# Designing a minibinder against Vibrio YggX

A bulky tryptophan stands out among the mostly aliphatic and polar residues of our site, which spans helices and loops of YggX, an Fe(2+)-trafficking protein from Vibrio. Every structure and outcome here comes from computation, and none from an experiment.

The target: MKTILCAKYGKELEALPKPPIKGELGEKVYQKLSAKGWRLWQMCQTIIINDQGLNLMEDGAIAHVMESLSEFLESNEIEKELLNKLVKQDVELPDDLLAIAKERGLLDESDDKKLEPEDMFYEA

The starting binder, 66 residues long: SYMRNRRLLEAAKARVAGAPEELRRQNPDLFRDRPNIAPSDEVGQQALLNKIVPFLIDLYQAERAQ

Structure prediction before any mutation:
Amino acid sequence: MKTILCAKYGKELEALPKPPIKGELGEKVYQKLSAKGWRLWQMCQTIIINDQGLNLMEDGAIAHVMESLSEFLESNEIEKELLNKLVKQDVELPDDLLAIAKERGLLDESDDKKLEPEDMFYEA
Amino acid sequence: SYMRNRRLLEAAKARVAGAPEELRRQNPDLFRDRPNIAPSDEVGQQALLNKIVPFLIDLYQAERAQ
Repeated sequence: MKTILCAKYGKELEALPKPPIKGELGEKVYQKLSAKGWRLWQMCQTIIINDQGLNLMEDGAIAHVMESLSEFLESNEIEKELLNKLVKQDVELPDDLLAIAKERGLLDESDDKKLEPEDMFYEA
Repeated sequence: SYMRNRRLLEAAKARVAGAPEELRRQNPDLFRDRPNIAPSDEVGQQALLNKIVPFLIDLYQAERAQ
């Protein structure tokens, strides 16, 4: 099984078996992201599409997704709402995103300090 | 979020239906005739989007190369 130093998780993780998209952007993904890192991107991708109301029939929407992926590959910056939604989906975060989530109170308050009636399991 | 994901999938399917035969053959899972391909929950919708968006990027790039 092939491994790669994942640009997002900062450790050796299982590599993607092939570039997930064609062209230079796909090769960059293949060289920089583990399979786990790609799955993290796919969660971000869906949130971005939904939150920004992107219409996948439009070339502009596809180009925006591609630009967002390129930024994901090169930067650890993340929108607050995107990070909040990743935390709520119980996605295992890289250390730097985990630190940002902790700084913003997304982990400590949801884990053990508040009893919130908004918990779906608790409400049911 | 369920209703928004469903609208996204319908738009993606419409664009996929117009894809060149070569790209369609390279992505057989997207072009299977399956009545149950419209997932009813967010997990299934996420899985379908994970397959469709890379294909749409490939299609977009192929169209620009022409």

The binder meets the target mainly through helices 1 and 4. Each round tests swaps in the best design so far, the incumbent.

## Round 1

The binder's Q26 hydrogen-bonds to target K22, and its Q46 to target T46 and the backbone of target Q42. Is binding preserved in the Q26N/Q46E variant?

Prediction: Yes, essentially preserved. The incumbent stays.

Both new side chains merely graze the target, and binder L49 leaves target T46. Those hydrogen bonds seem dispensable here, perhaps because water can replace them.

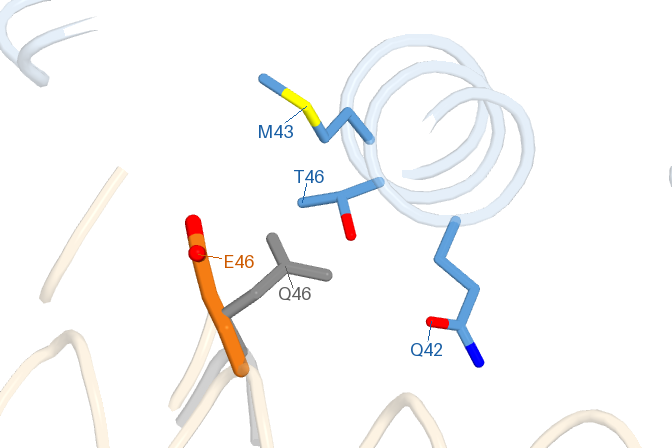
Q46E beside target Q42, M43 and T46, with the old side chain gray, the new one orange and target residues blue. Only one of the repeated predictions is pictured each time, with dashes for its possible hydrogen bonds; the description keeps to bonds found in a majority of the models.

## Round 2

L8, in binder helix 1, rests on target I49, while V53, in helix 4, rests on target Q45. Is L8W/V53S worth making?

Prediction: Probably not; binding is expected to fall sharply.

The variant finds no reliable placement. Tryptophan may crowd the interface, or serine may give up useful nonpolar surface, but we cannot separate the two.

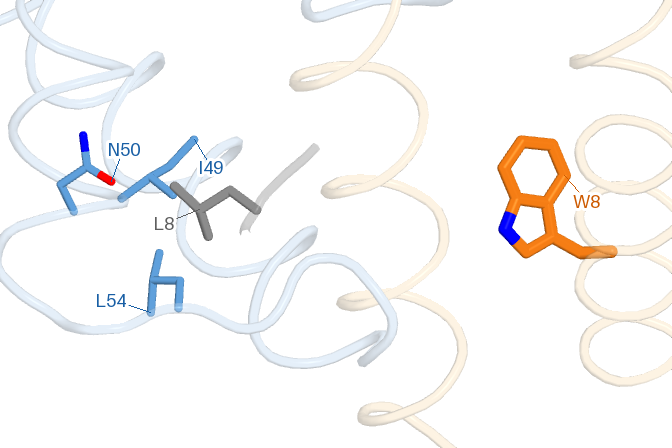
L8W laid onto the earlier pose, near target I49, N50 and L54.

## Round 3

Binder A11 brushes the target's N55–M57 loop, and Y60 lies against target D59, I62 and M66. Does A11R/Y60F strengthen binding?

Prediction: No, it stays about the same, so neither swap is kept.

F60 retains the tyrosine's partners, suggesting that the ring matters more than the hydroxyl. R11 only skims the loop.

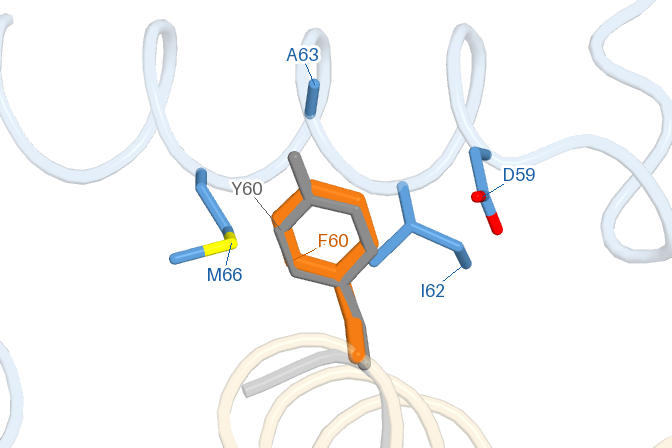
Y60F beside target D59, I62, A63 and M66.

## Round 4

Binder Q61, in helix 4, hydrogen-bonds to the backbone of target K22 and touches target M66; A11 is only lightly engaged. In what direction, if any, would A11G/Q61M move binding?

Prediction: It stays put, as does the incumbent.

M61 gives up the hydrogen bond but still meets M66, and G11 just brushes target M57. Nonpolar packing may compensate for the lost bond.

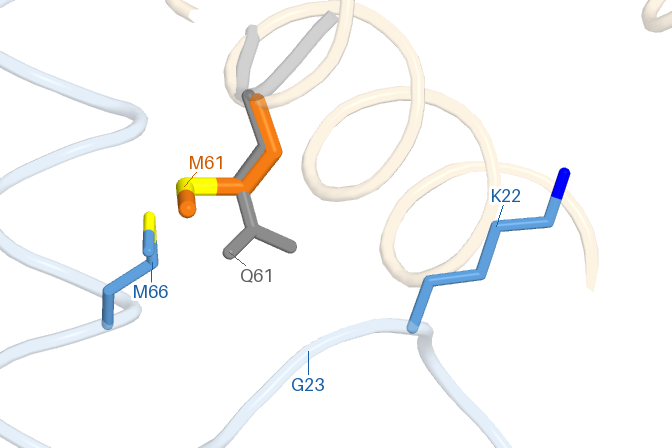
Q61M beside target K22, G23 and M66.

## Round 5

Binder L8 touches target I49. Binder R15 forms a salt bridge with target D59 and hydrogen bonds to the backbone of target L56 and M57. Does L8F/R15N give the target a stronger partner?

Prediction: No, an equivalent one. The swaps are dropped.

The binder shifts, placing F8 on target T46 and N50, while N15 bonds to the backbone of target L54 and L56. Binder R4 and N5 leave target N50. The new contacts apparently balance the losses, salt bridge included.

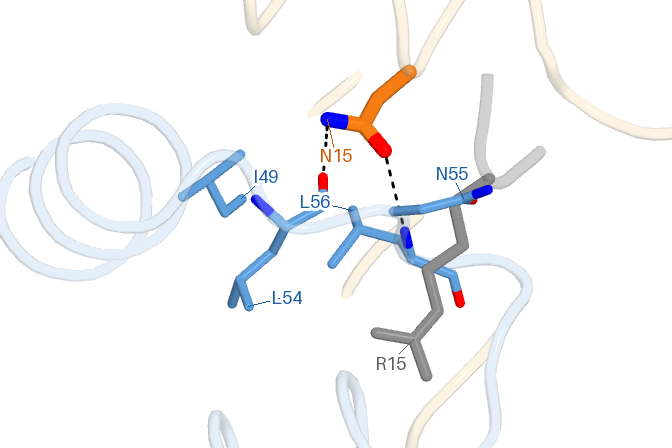
R15N near target I49, L54, N55 and L56, with the old binder laid onto the new pose.

## Round 6

Binder L8 sits on target I49, and P54, in helix 4, grazes target P20, I21 and W38. Does binding survive L8M/P54K?

Prediction: Yes, essentially unchanged. The incumbent stands.

M8 moves onto target L56, and K54 lies against target I21. Both flexible chains offer nonpolar surface, which may explain the even trade.

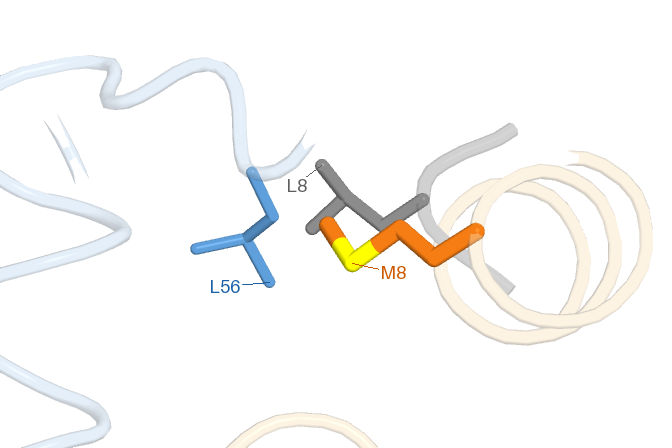
L8M beside target L56, with the old binder laid onto the new pose.

## Round 7

Binder A12, in helix 1, touches target L56, and binder E63 sits near the like charge of target D59. Would A12E/E63D be worthwhile?

Prediction: Probably not; binding should fall.

No dependable pose emerges. Glutamate plausibly suits the leucine surface poorly, while aspartate keeps the negative charge at 63 and favors helices less.

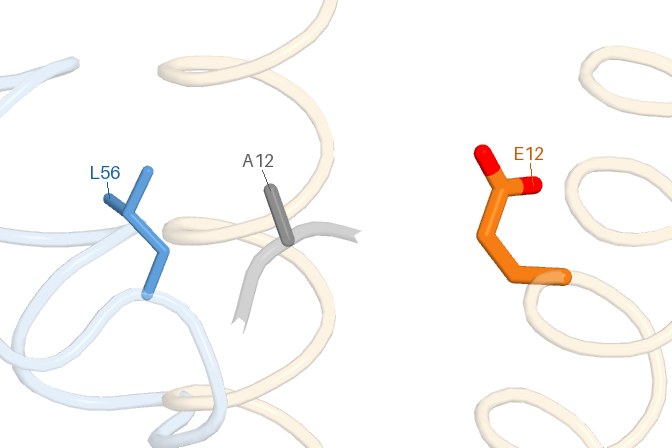
A12E laid onto the earlier pose, beside target L56.

## Round 8

In binder helix 4, L49 rests on target T46, while Q61 meets target M66 and the K22 backbone. Does L49I/Q61M strengthen binding?

Prediction: Yes, it does, and this becomes the incumbent.

M61 lies against M66, but binder I49 has no lasting target contact. Binder D58 gains target I21, and binder N5 loses its bond to target N50. Since Q61M brings no gain alongside A11G, the contacts leave this improvement largely unexplained.

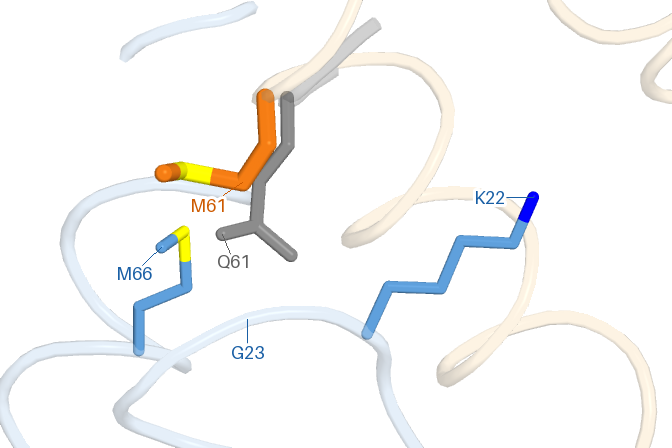
Q61M near target K22, G23 and M66.

## Round 9

Binder I49 makes no persistent contact, whereas I57, further along helix 4, nestles against target I21 and M66. Which way, if any, would I49F/I57M move binding?

Prediction: Downward. We keep the incumbent.

F49 reaches target T46, I49 and L56, and M57 adds target V65. More contact need not help: flexible methionine may fit this patch less snugly than branched isoleucine, though either swap could be responsible.

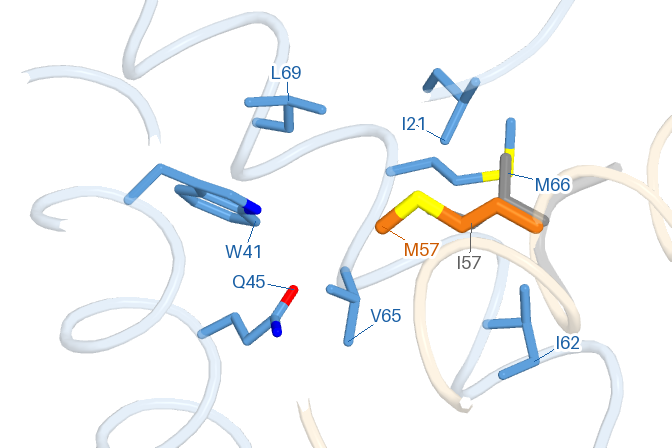
Binder I57M among target I21, I62, V65, M66 and their neighbors.

## Round 10

Neither R34, in binder helix 3, nor binder I49 holds a steady contact with the target. Does R34L/I49F make a stronger partner?

Prediction: Yes, a much stronger one, and the new incumbent.

F49 packs against target I49 and L56, an apt nonpolar setting for a ring. The pose shifts: binder Y2 bonds through its backbone to target N50, M3 settles on target I49, and L8 moves to target G53. L34 stays off the target but might influence the binder's fold. The gain belongs to the pair.

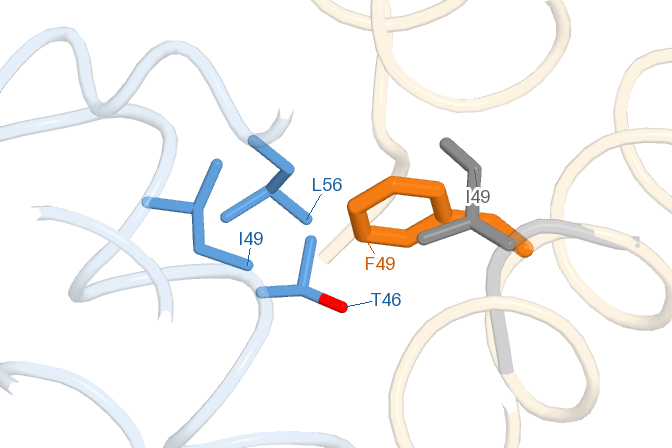
Binder I49F beside target T46, I49 and L56.

## Round 11

N5, in the binder's opening loop, grazes target N50, and A12 touches target L56. Is binding preserved with N5D/A12R?

Prediction: No, it is greatly reduced.

The model cannot place this variant with confidence. Both charges tried at position 12 now accompany a lost pose, suggesting a need for something small and nonpolar, although neither is tested alone.

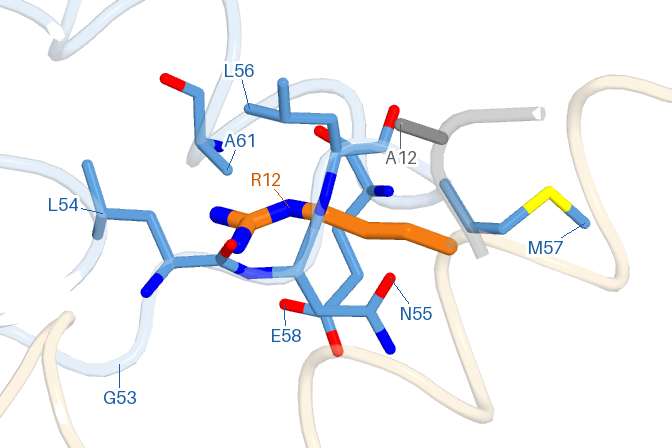
A12R laid onto the earlier pose, beside the target's G53–E58 loop and A61.

## Round 12

Binder L8 now lies along target G53, L54 and N55. Binder L56, in helix 4, meets the target's own L56 and I62. Is L8F/L56I worth a try?

Prediction: Probably not; a steep drop in binding is expected.

Binder I56 keeps the same partners, while F8 touches target I49 and G53. Binder M3 loses target I49, and binder R64 loses a salt bridge to target D59. Phenylalanine is tolerated in round 5, so perhaps it displaces M3 only in this arrangement, or isoleucine's branching disturbs the fit.

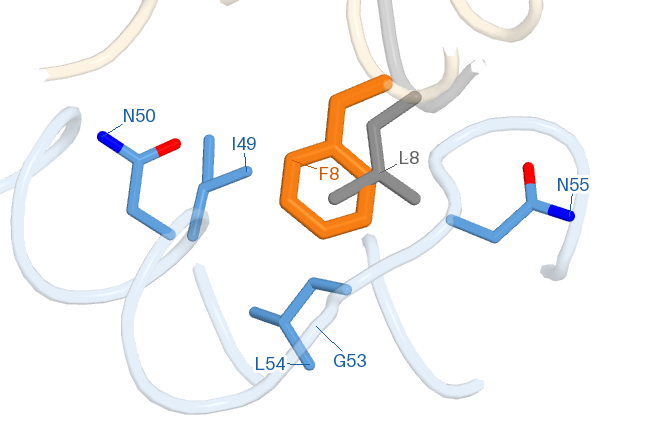
L8F beside target I49, N50, G53, L54 and N55.

## Round 13

Binder M3 covers target I49, and I57 contacts target I21 and M66. Does M3R/I57M strengthen binding?

Prediction: No, it gets far weaker.

R3 finds no steady partner, binder Y2 loses its bond to target N50, and binder L8 slides toward target I49. A charged side chain probably makes a poor cover for that isoleucine. Binder M57 again adds target V65, and again accompanies a loss.

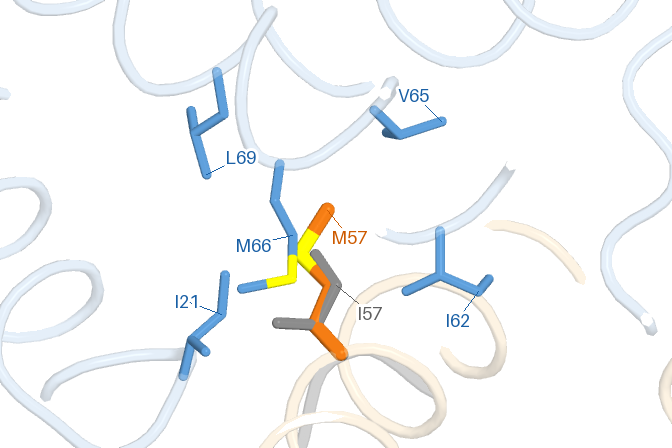
Binder I57M near target I21, I62, V65, M66 and L69.

## Round 14

Binder N5 brushes target N50, and Q46 hydrogen-bonds to target T46. Where would N5P/Q46F take binding?

Prediction: Sharply downward.

P5 has no lasting contact, and F46 hardly reaches T46. Binder Y2 gains target T46, I47 and Q89, but M3 and L8 lose partners. As round 1 tolerates losing the Q46 bonds, a loop redirected by proline, or the ring's bulk, seems the likelier cause.

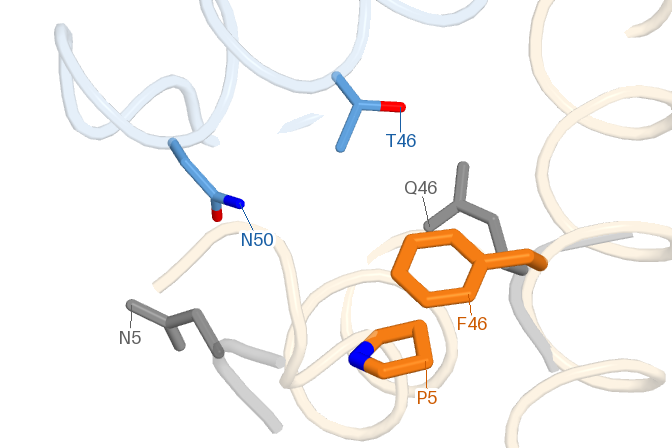
Q46F and N5P near target T46 and N50.

## Round 15

Binder A11 skims target N55 and M57. D58, in helix 4, touches target I21 and K22 and bonds to the K22 backbone. Does A11G/D58S offer the target a stronger partner?

Prediction: No, a weaker one.

S58 keeps its K22 contacts but loses I21, and G11 only grazes target M57. Removing a negative charge near lysine may hurt. Glycine may also loosen helix 1, though round 4 shows no net cost.

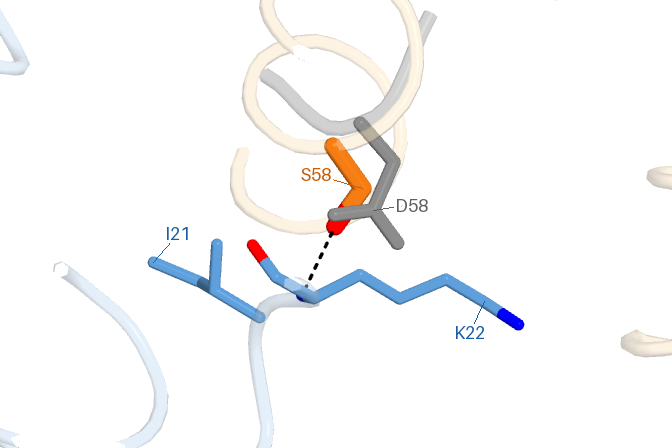
D58S beside target I21 and K22.

## Round 16

Binder L56 rests on target L56 and I62, and binder I57 on target I21 and M66. Does binding hold up in L56V/I57W?

Prediction: No, it falls a long way.

W57 additionally reaches target W38, W41, V65 and L69, but V56 loses target L56. Binder P54 leaves W38, and the R64 salt bridge breaks. The large ring may wedge the surfaces apart while valine falls short.

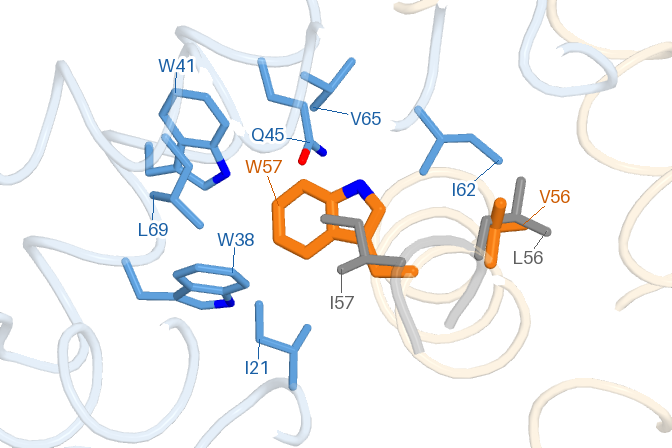
Binder L56V/I57W among target I21, W38, W41, I62, V65 and their neighbors.

## What this target wants

The best design comes from round 10, with far better predicted binding than the start and a confidently modelled interface. It carries R34L/L49F/Q61M.

Its sequence: SYMRNRRLLEAAKARVAGAPEELRRQNPDLFRDLPNIAPSDEVGQQALFNKIVPFLIDLYMAERAQ

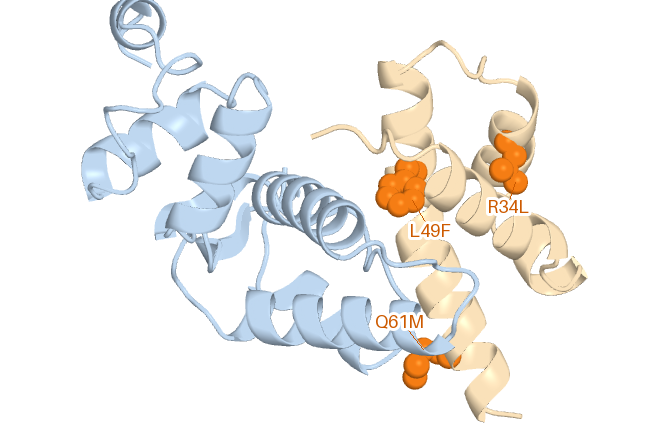
The final complex, with the target pale blue, the binder pale orange and the side chains that differ from the start as orange spheres.

The predictions favor a nonpolar face on binder helix 4: phenylalanine at 49 against target I49 and L56, together with leucine at 34; leucine at 56 against target L56 and I62; and isoleucine at 57 against target I21 and M66. Either tyrosine or phenylalanine appears to suit 60, and methionine fits at 61.

Nearer the binder's N-terminus, they favor methionine at 3 over target I49, leucine at 8 along the target's G53–N55 loop, and alanine at 12. Around the edges, binder D58 meets target K22, while R15 and R64 pair with target D59, although R15 appears replaceable in the starting design.

They argue against charge at 3 or 12, longer side chains at 57, valine or isoleucine at 56, and changes that unseat the opening loop. Because all swaps come in pairs, these preferences remain inferences.